Designing an antibody against an anti-sigma factor antagonist

Our target is an anti-sigma factor antagonist from the Terrabacteria group, and our binder is an antibody Fv.

Target sequence: MEVIQSIVQNVNVVRLAGDLDGNTAPGVQAQIMTLTSPNVKMILDMSGVSFMSSAGLRMLLVMYRTIMSQSGKVVLVGLSEDIRDTMLMTGFLDFFTYLETLDDGLKTFSL

Starting design: VH: EVQLVESGGGLVQPGRSLKLSCLASGSTSHIYGMKWIRQAPGKGLEWVASISGSGSKTYYADTVKGRFTISRDNARNTLYLQMTSLRSEDTALYYCAAKYHNPDGQPGDFWGPGTVVTVSS VL: EIVLTQSPTTMAASPGEKVTLNCLASSSDFFITWYQQKSGASPKLWIYGISKRASGVPNRFSGSGSGTSYSLAISSMEAEDVATYYCLHTDFDPKYTFGAGTKLELK

The two are predicted to dock like this:
Amino acid sequence: MEVIQSIVQNVNVVRLAGDLDGNTAPGVQAQIMTLTSPNVKMILDMSGVSFMSSAGLRMLLVMYRTIMSQSGKVVLVGLSEDIRDTMLMTGFLDFFTYLETLDDGLKTFSL
Amino acid sequence: EVQLVESGGGLVQPGRSLKLSCLASGSTSHIYGMKWIRQAPGKGLEWVASISGSGSKTYYADTVKGRFTISRDNARNTLYLQMTSLRSEDTALYYCAAKYHNPDGQPGDFWGPGTVVTVSS
Amino acid sequence: EIVLTQSPTTMAASPGEKVTLNCLASSSDFFITWYQQKSGASPKLWIYGISKRASGVPNRFSGSGSGTSYSLAISSMEAEDVATYYCLHTDFDPKYTFGAGTKLELK
Repeated sequence: MEVIQSIVQNVNVVRLAGDLDGNTAPGVQAQIMTLTSPNVKMILDMSGVSFMSSAGLRMLLVMYRTIMSQSGKVVLVGLSEDIRDTMLMTGFLDFFTYLETLDDGLKTFSL
Repeated sequence: EVQLVESGGGLVQPGRSLKLSCLASGSTSHIYGMKWIRQAPGKGLEWVASISGSGSKTYYADTVKGRFTISRDNARNTLYLQMTSLRSEDTALYYCAAKYHNPDGQPGDFWGPGTVVTVSS
Repeated sequence: EIVLTQSPTTMAASPGEKVTLNCLASSSDFFITWYQQKSGASPKLWIYGISKRASGVPNRFSGSGSGTSYSLAISSMEAEDVATYYCLHTDFDPKYTFGAGTKLELK
């Protein structure tokens, strides 16, 4: 599991690559939390993630709520078809601001 | 608006098979996941099985795994539950439920009125 | 597998009373959904995302909780609130686990 950060005009673009599960989620959470600050702007790019477990989803939910509680904005992009379908059928997608592509996510920040 | 109507319930002996159907009608384009949920007489709700929007992924409660098969025919807007090796503890009202997602609206789900399955010797 | 324990099993309340229904989870890392089921009817989505009311749910209903302890509250009981209330946990396997329900009656 890799966490690849870049900055696009004050937006933290964080790309995840690999499986997001109980083994990898703690490390991912720790790295993402070093990037948070009040009013942070973040795009979480899931395009490199082919598998996500319940532990991975829990990490995403905690991170999303933490950033929102600090008046930050986070957008989730690039879910695989399998992950997106599972999030839709369970209703978990309802808790996120989701867009299909990184470009769409950047447009949300007027970029 | 979505309406769900289950059918195919009945009285069967233990060890026999039964196939349930659930027809979805109305504005079905925002239905993604579908599932079967059952309720034994005077008891609570129990999840039985779920299927993804495309029908490619299926999931089962441990109590029915290996005996029940969930499937869907999206061209006919119909969900199925093939039940085999039925036991008395499978006696219940079986609900069809559909998960609704509108990105600009509130989430919800739709439930049918259910179909009764009675497994008794 | 997660276990949801709802309490009390049965509760009676007079019109105007505050009602609190509890759902205790065996694990602390998930969201809770609530369903209302009136006698002879199909369940209805009532509270999702711990605290968000579904469409058409009166403002007197609220949800709260964190960790392992969750609740559904009615600020002022009305006759139409007579129902059984179920909490539900959904994980990403996915598995769906209902509590046993709390039957709310009019006193």

The site is a largely helical face, spanning Ser54 to Arg65 and Glu81 to Leu99. Antibody residues are marked VH or VL and numbered sequentially along each chain; unmarked residues are the target's. Every structure and outcome here is computed, with nothing measured at the bench. We compare each trial with the baseline, the best design so far.

Trial 1. According to the prediction, VH Lys57 to Met, VL Phe30 to Glu and VL Asp91 to Ser make the binder better at holding the target. VH Met57 trades a salt bridge with Asp82 for packing on Asp85, while VL Ser91 stays peripheral. VL position 30, previously without steady contact, now forms a salt bridge with Arg58, a plausible source of the gain. All three mutations enter the baseline.

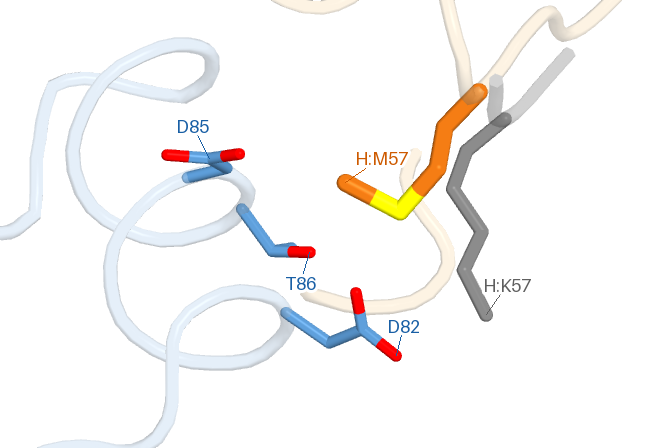
VH Lys57 to Met beside Asp82, Asp85 and Thr86, with the old side chain gray, the new one orange and target residues blue. In every panel, a dashed line is a polar contact in that particular model; the text counts only contacts that most of the models share.

Trial 2. With VH His101 to Tyr, VH Pro107 to Leu and VL Phe92 to Glu, predicted binding is far looser. VL Phe92 had nestled among Met52, Leu57, Met87 and the target's own Phe92. Glutamate hardly reaches this greasy pocket, probably because burying a charge is costly. VH Tyr101 loses the hydrogen bond to Asp94, VH Leu107 still leans on that residue, and the pose shifts.

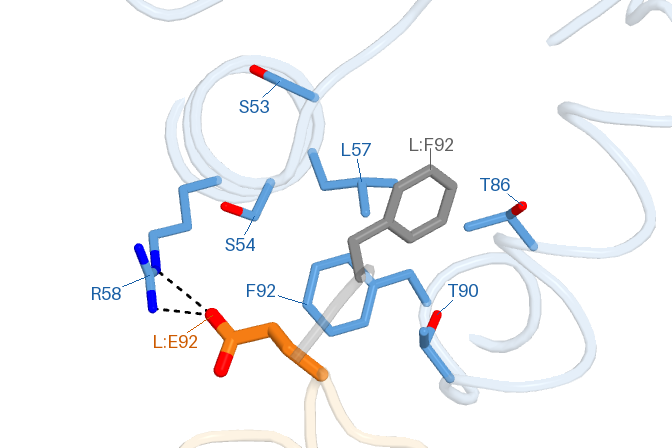
VL Phe92 to Glu, with Ser54, Leu57, Arg58 and the target's Phe92.

Trial 3. We alter the binder by VH Ser50 to Tyr, VH Ser52 to Glu and VL Tyr48 to Phe, and its modelled grip loosens greatly. Both serines had grazed Met89, and VL Tyr48 had rested on Phe95. Larger residues may crowd Met89, but the variant has no reliable pose to inspect.

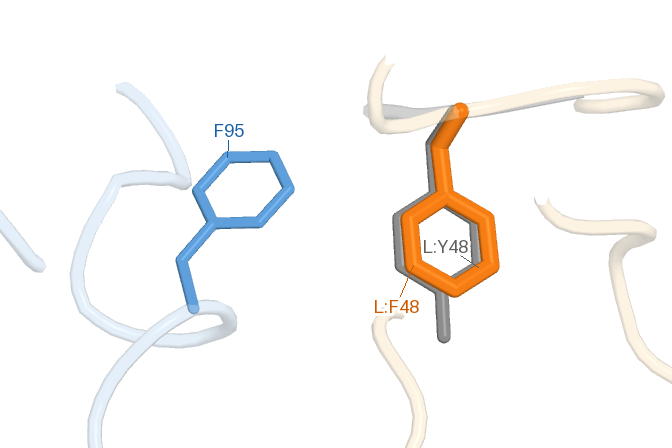
VL Tyr48 to Phe near Phe95, with the variant laid onto the earlier design's pose.

Trial 4. Carrying VH Tyr32 to Phe, VH Ser52 to Ala and VH Ser54 to Asn, the binder forms a weaker predicted interaction than the baseline. VH Phe32 still packs on Leu88, and the other two remain marginal, so local contacts explain little. Elsewhere, VH His101 loses its hydrogen bond to Asp94.

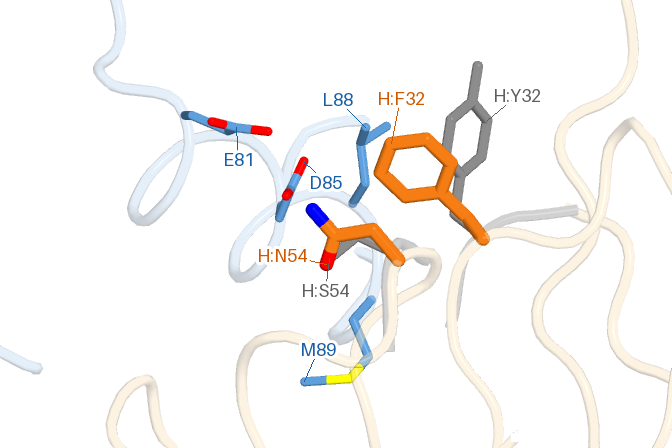
VH Tyr32 to Phe and VH Ser54 to Asn, with Glu81, Asp85, Leu88 and Met89.

Trial 5. VL Phe31 to Tyr, VL Ser91 to Gly and VL Phe92 to Val are predicted to make the binder far worse at holding the target. VL Tyr31 adds hydrogen bonds to Arg65 and the Leu61 backbone, and VL Gly91 stays marginal. But VL Val92, apparently too short, gives up most of the pocket and the backbone hydrogen bond to Ser54, and the pose moves.

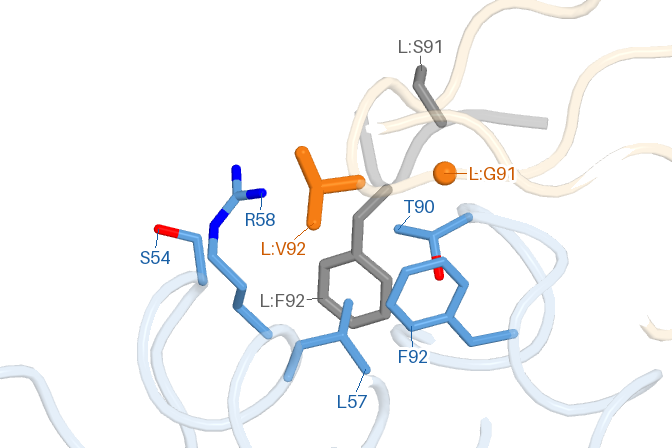
VL Phe92 to Val and VL Ser91 to Gly near Ser54, Leu57 and Arg58, with the old binder laid onto the new pose.

Trial 6. With VL Thr90 to Ile, VL Asp93 to Thr and VL Pro94 to Ile, computed binding is looser. The isoleucines keep the old contacts, VL Ile94 adds Met89, and VL Thr93 touches nothing steadily. Across the interface, though, VH His101 lets go of Leu93 and Asp94. Perhaps the extra bulk, or losing a rigid proline, changes how the antibody sits.

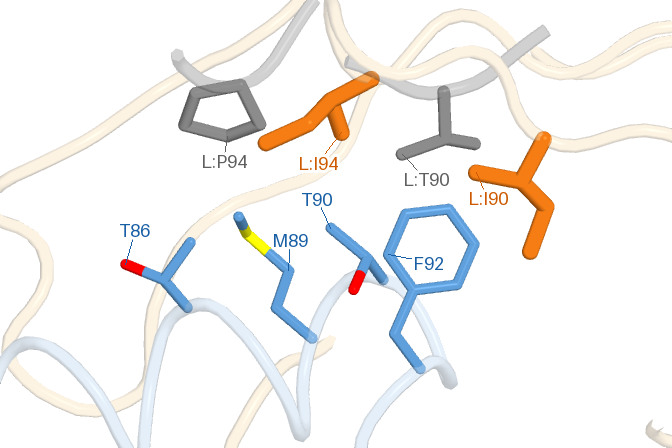
VL Thr90 to Ile and VL Pro94 to Ile, with Thr86, Met89 and the target's Thr90.

Trial 7. We make VH Tyr32 to Asp, VL Ser91 to Ala and VL Phe92 to Tyr, and the predicted grip slackens sharply. VL Tyr92 stays in the pocket but loses Met87, the target's Phe92 and the Ser54 hydrogen bond, suggesting that even a hydroxyl fits poorly. VH Asp32 also puts a charge against nonpolar Leu88, which may share the blame. VL Ala91 contributes little contact.

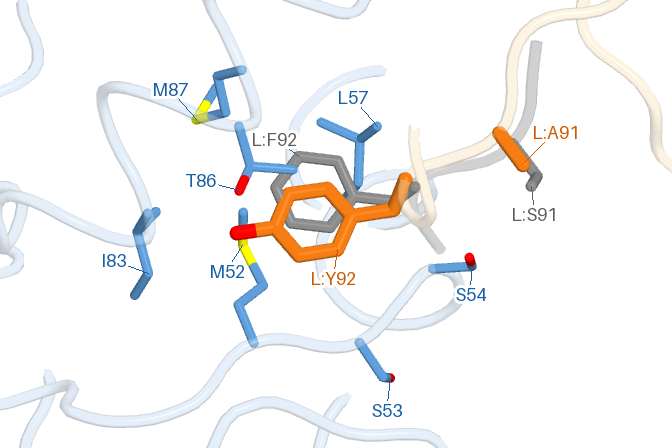
VL Phe92 to Tyr and VL Ser91 to Ala, with Met52, Ser54, Leu57 and Met87.

Trial 8. Carrying VH Ser50 to Tyr, VH His101 to Glu and VL Phe31 to Leu, the binder forms a far weaker modelled interaction. No dependable pose emerges. VH Glu101 would set an acid beside Asp94, and VL Leu31 removes a ring that lay on Leu61 and Arg65. VH Tyr50 also featured in trial 3, making its bulk another suspect.

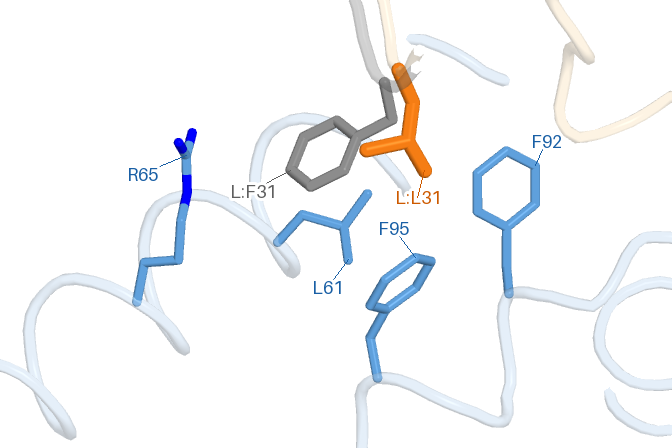
VL Phe31 to Leu near Leu61, Arg65 and Phe95, with the variant laid onto the earlier design's pose.

Trial 9. According to the prediction, VH Met57 to Arg, VL Ser91 to Pro and VL Phe92 to Val make the binder much worse at holding the target. VH Arg57 finds a hydrogen bond to Thr86, and VL Pro91 remains peripheral. Valine again leaves most of the pocket untouched, and the salt bridge from VL Glu30 to Arg58 disappears.

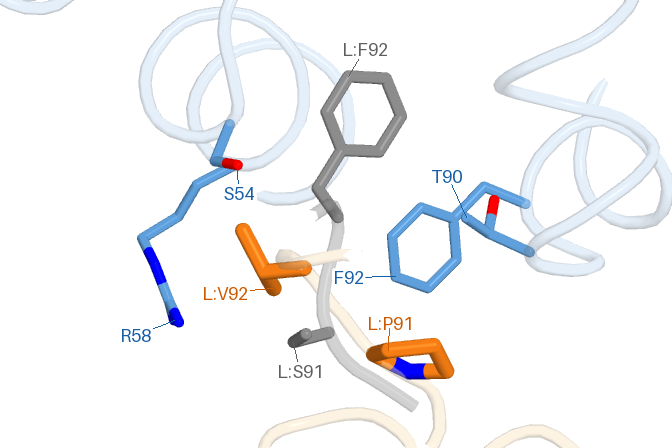
VL Phe92 to Val and VL Ser91 to Pro near Ser54 and Arg58, with the old binder laid onto the new pose.

Trial 10. With VH Ile31 to Arg, VH Gly33 to Val and VL Asp29 to Val, predicted binding is far tighter. VH Arg31 makes a salt bridge with Glu81 where isoleucine had no steady partner. VH Val33 packs on Asp85, Leu88 and Met89, seemingly filling space that glycine left empty. VL Val29 drops a faint contact with Arg58. The pose shifts, and VH Gly53 and VH Lys99 gain hydrogen bonds to Asp85 and the Leu88 backbone, respectively. The three mutations share the credit and join the baseline.

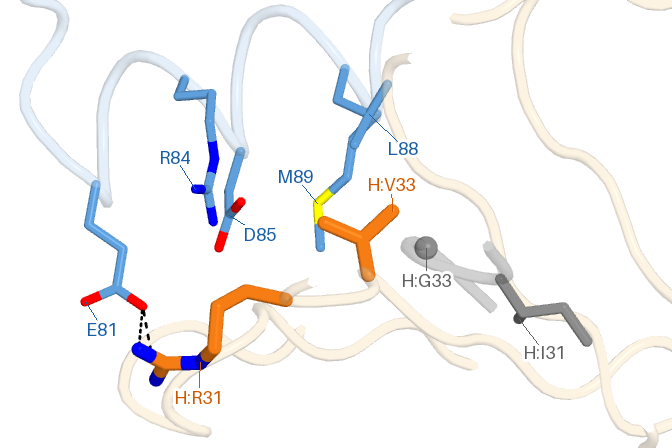
VH Gly33 to Val and VH Ile31 to Arg, with Glu81, Asp85, Leu88 and Met89.

Trial 11. We alter the binder by VH Arg31 to Lys, VL Phe31 to Gly and VL Ile50 to Thr, and its computed grip loosens. Lysine keeps the charge but misses Glu81. Glycine removes a ring that covered Leu61, Gly91, Phe92 and Phe95, probably exposing that nonpolar patch. VL position 50 is marginal before and after.

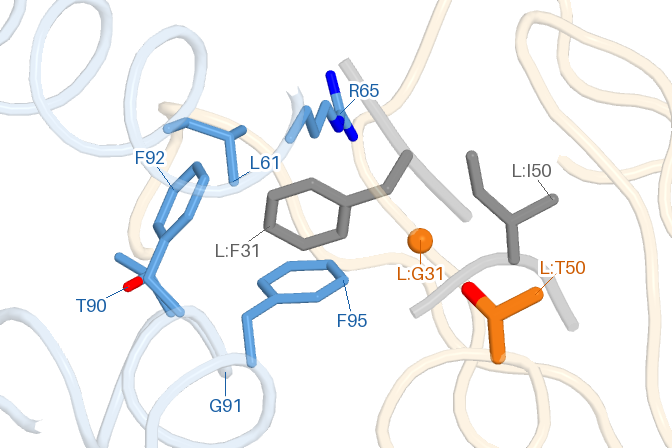
VL Phe31 to Gly and VL Ile50 to Thr, with Leu61, Arg65, Phe92 and Phe95.

Trial 12. Carrying VH Ser50 to Asp, VH Gly53 to Met and VH Ser54 to Ala, the binder roughly matches the baseline in predicted strength. VH Asp50 meets Met89, and VH Ala54 only brushes Asp85. VH Met53 adds packing on Arg84 and Asp85 and keeps its backbone hydrogen bond. Losses elsewhere, such as VL Phe31 leaving Leu61, may offset these gains. The baseline stands.

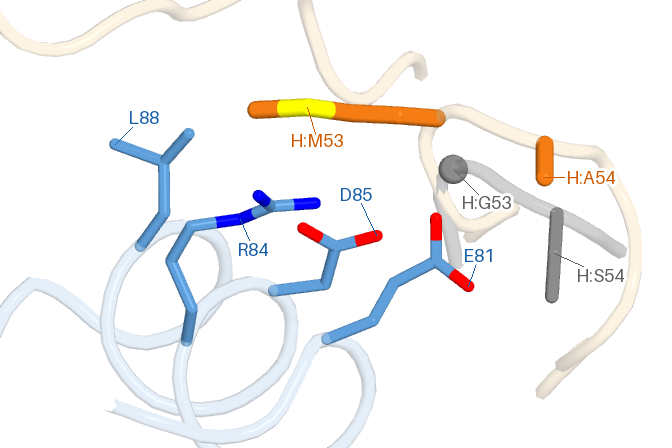
VH Gly53 to Met and VH Ser54 to Ala, with Glu81, Arg84 and Asp85.

Trial 13. VH Ile51 to Phe, VL Phe31 to Trp and VL Phe92 to Asn are predicted to make the binder far worse at holding the target. VH Phe51 stays marginal, and VL Trp31 keeps the old ring's partners. Small, polar VL Asn92 loses the packing on Ser54, Leu57, Arg58 and the target's Phe92, making it the likeliest cause.

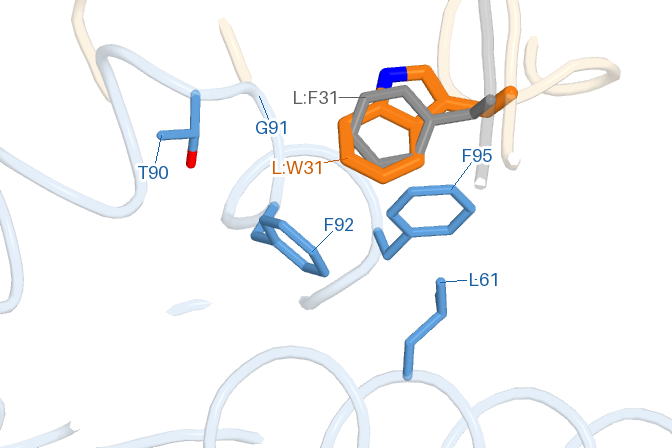
VL Phe31 to Trp, with Leu61, Gly91, Phe92 and Phe95.

Trial 14. With VH Arg31 to Tyr, VH Pro103 to Trp and VL Thr90 to Val, modelled binding is looser. VH Tyr31 replaces the Glu81 salt bridge with a hydrogen bond and packs on Glu81 and Arg84. VH Trp103 only skims Leu99, and VL Val90 still meets the target's Thr90. Elsewhere, VH His101 loses its hydrogen bond to the Tyr98 backbone. No single cause stands out.

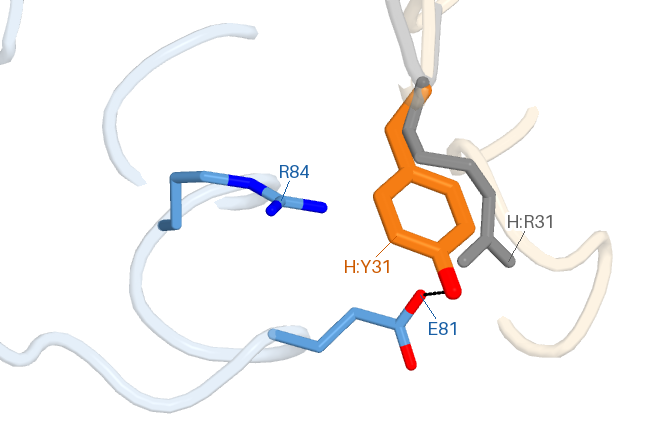
VH Arg31 to Tyr, with Glu81 and Arg84.

Trial 15. We make VH Arg31 to Tyr, VH Ser54 to Asn and VH Tyr100 to Ile, and the predicted grip stays about as it was. VH Tyr31 packs on Arg84, while VH Asn54 takes up Glu81 through a hydrogen bond, possibly compensating for the lost salt bridge. VH Ile100, like the tyrosine, only grazes Leu88. Arginine therefore seems replaceable here, but the baseline stays.

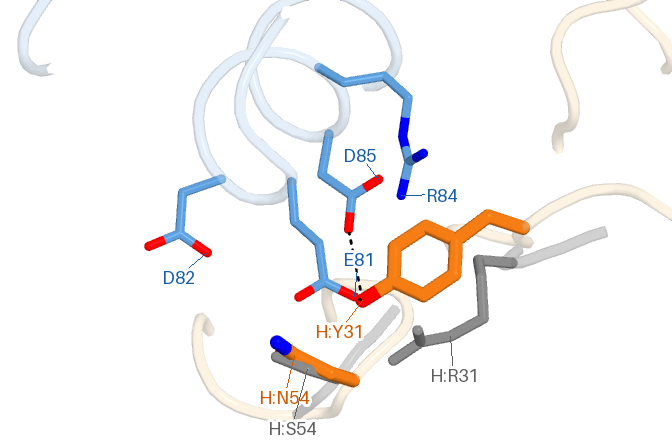
VH Arg31 to Tyr and VH Ser54 to Asn, with Glu81, Asp82, Arg84 and Asp85.

The best design comes from trial 10. It carries VH Arg31, Val33 and Met57 with VL Val29, Glu30 and Ser91, and it is predicted to bind far better than the start, with a confidently modelled interface.

Final design: VH: EVQLVESGGGLVQPGRSLKLSCLASGSTSHRYVMKWIRQAPGKGLEWVASISGSGSMTYYADTVKGRFTISRDNARNTLYLQMTSLRSEDTALYYCAAKYHNPDGQPGDFWGPGTVVTVSS VL: EIVLTQSPTTMAASPGEKVTLNCLASSSVEFITWYQQKSGASPKLWIYGISKRASGVPNRFSGSGSGTSYSLAISSMEAEDVATYYCLHTSFDPKYTFGAGTKLELK

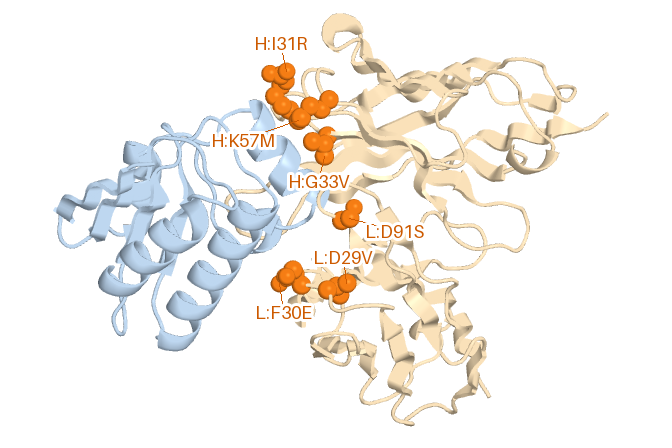
The whole final complex, with the target pale blue, the binder pale orange and side chains that differ from the start as orange spheres.

So what does this target want? The predictions favor a nonpolar center edged with complementary charges. They favor phenylalanine at VL 92, against Leu57 and the target's Phe92; every variant replacing it fares far worse, though always alongside other mutations. An aromatic ring at VL 31 covers Leu61 and Phe95, and a compact nonpolar side chain at VH 33 meets Leu88 and Met89.

At the edges, they favor an acid at VL 30 for Arg58, and a partner for Glu81, such as VH Arg31 or perhaps VH Asn54. VH Lys99 pairs with Asp94, and VH His101 holds Leu93 and Tyr98. They argue against small or polar residues at VL 92 and, more tentatively, against tyrosine at VH 50 or acids at VH 32 and VH 101. New contacts appear to help only when this core packing survives.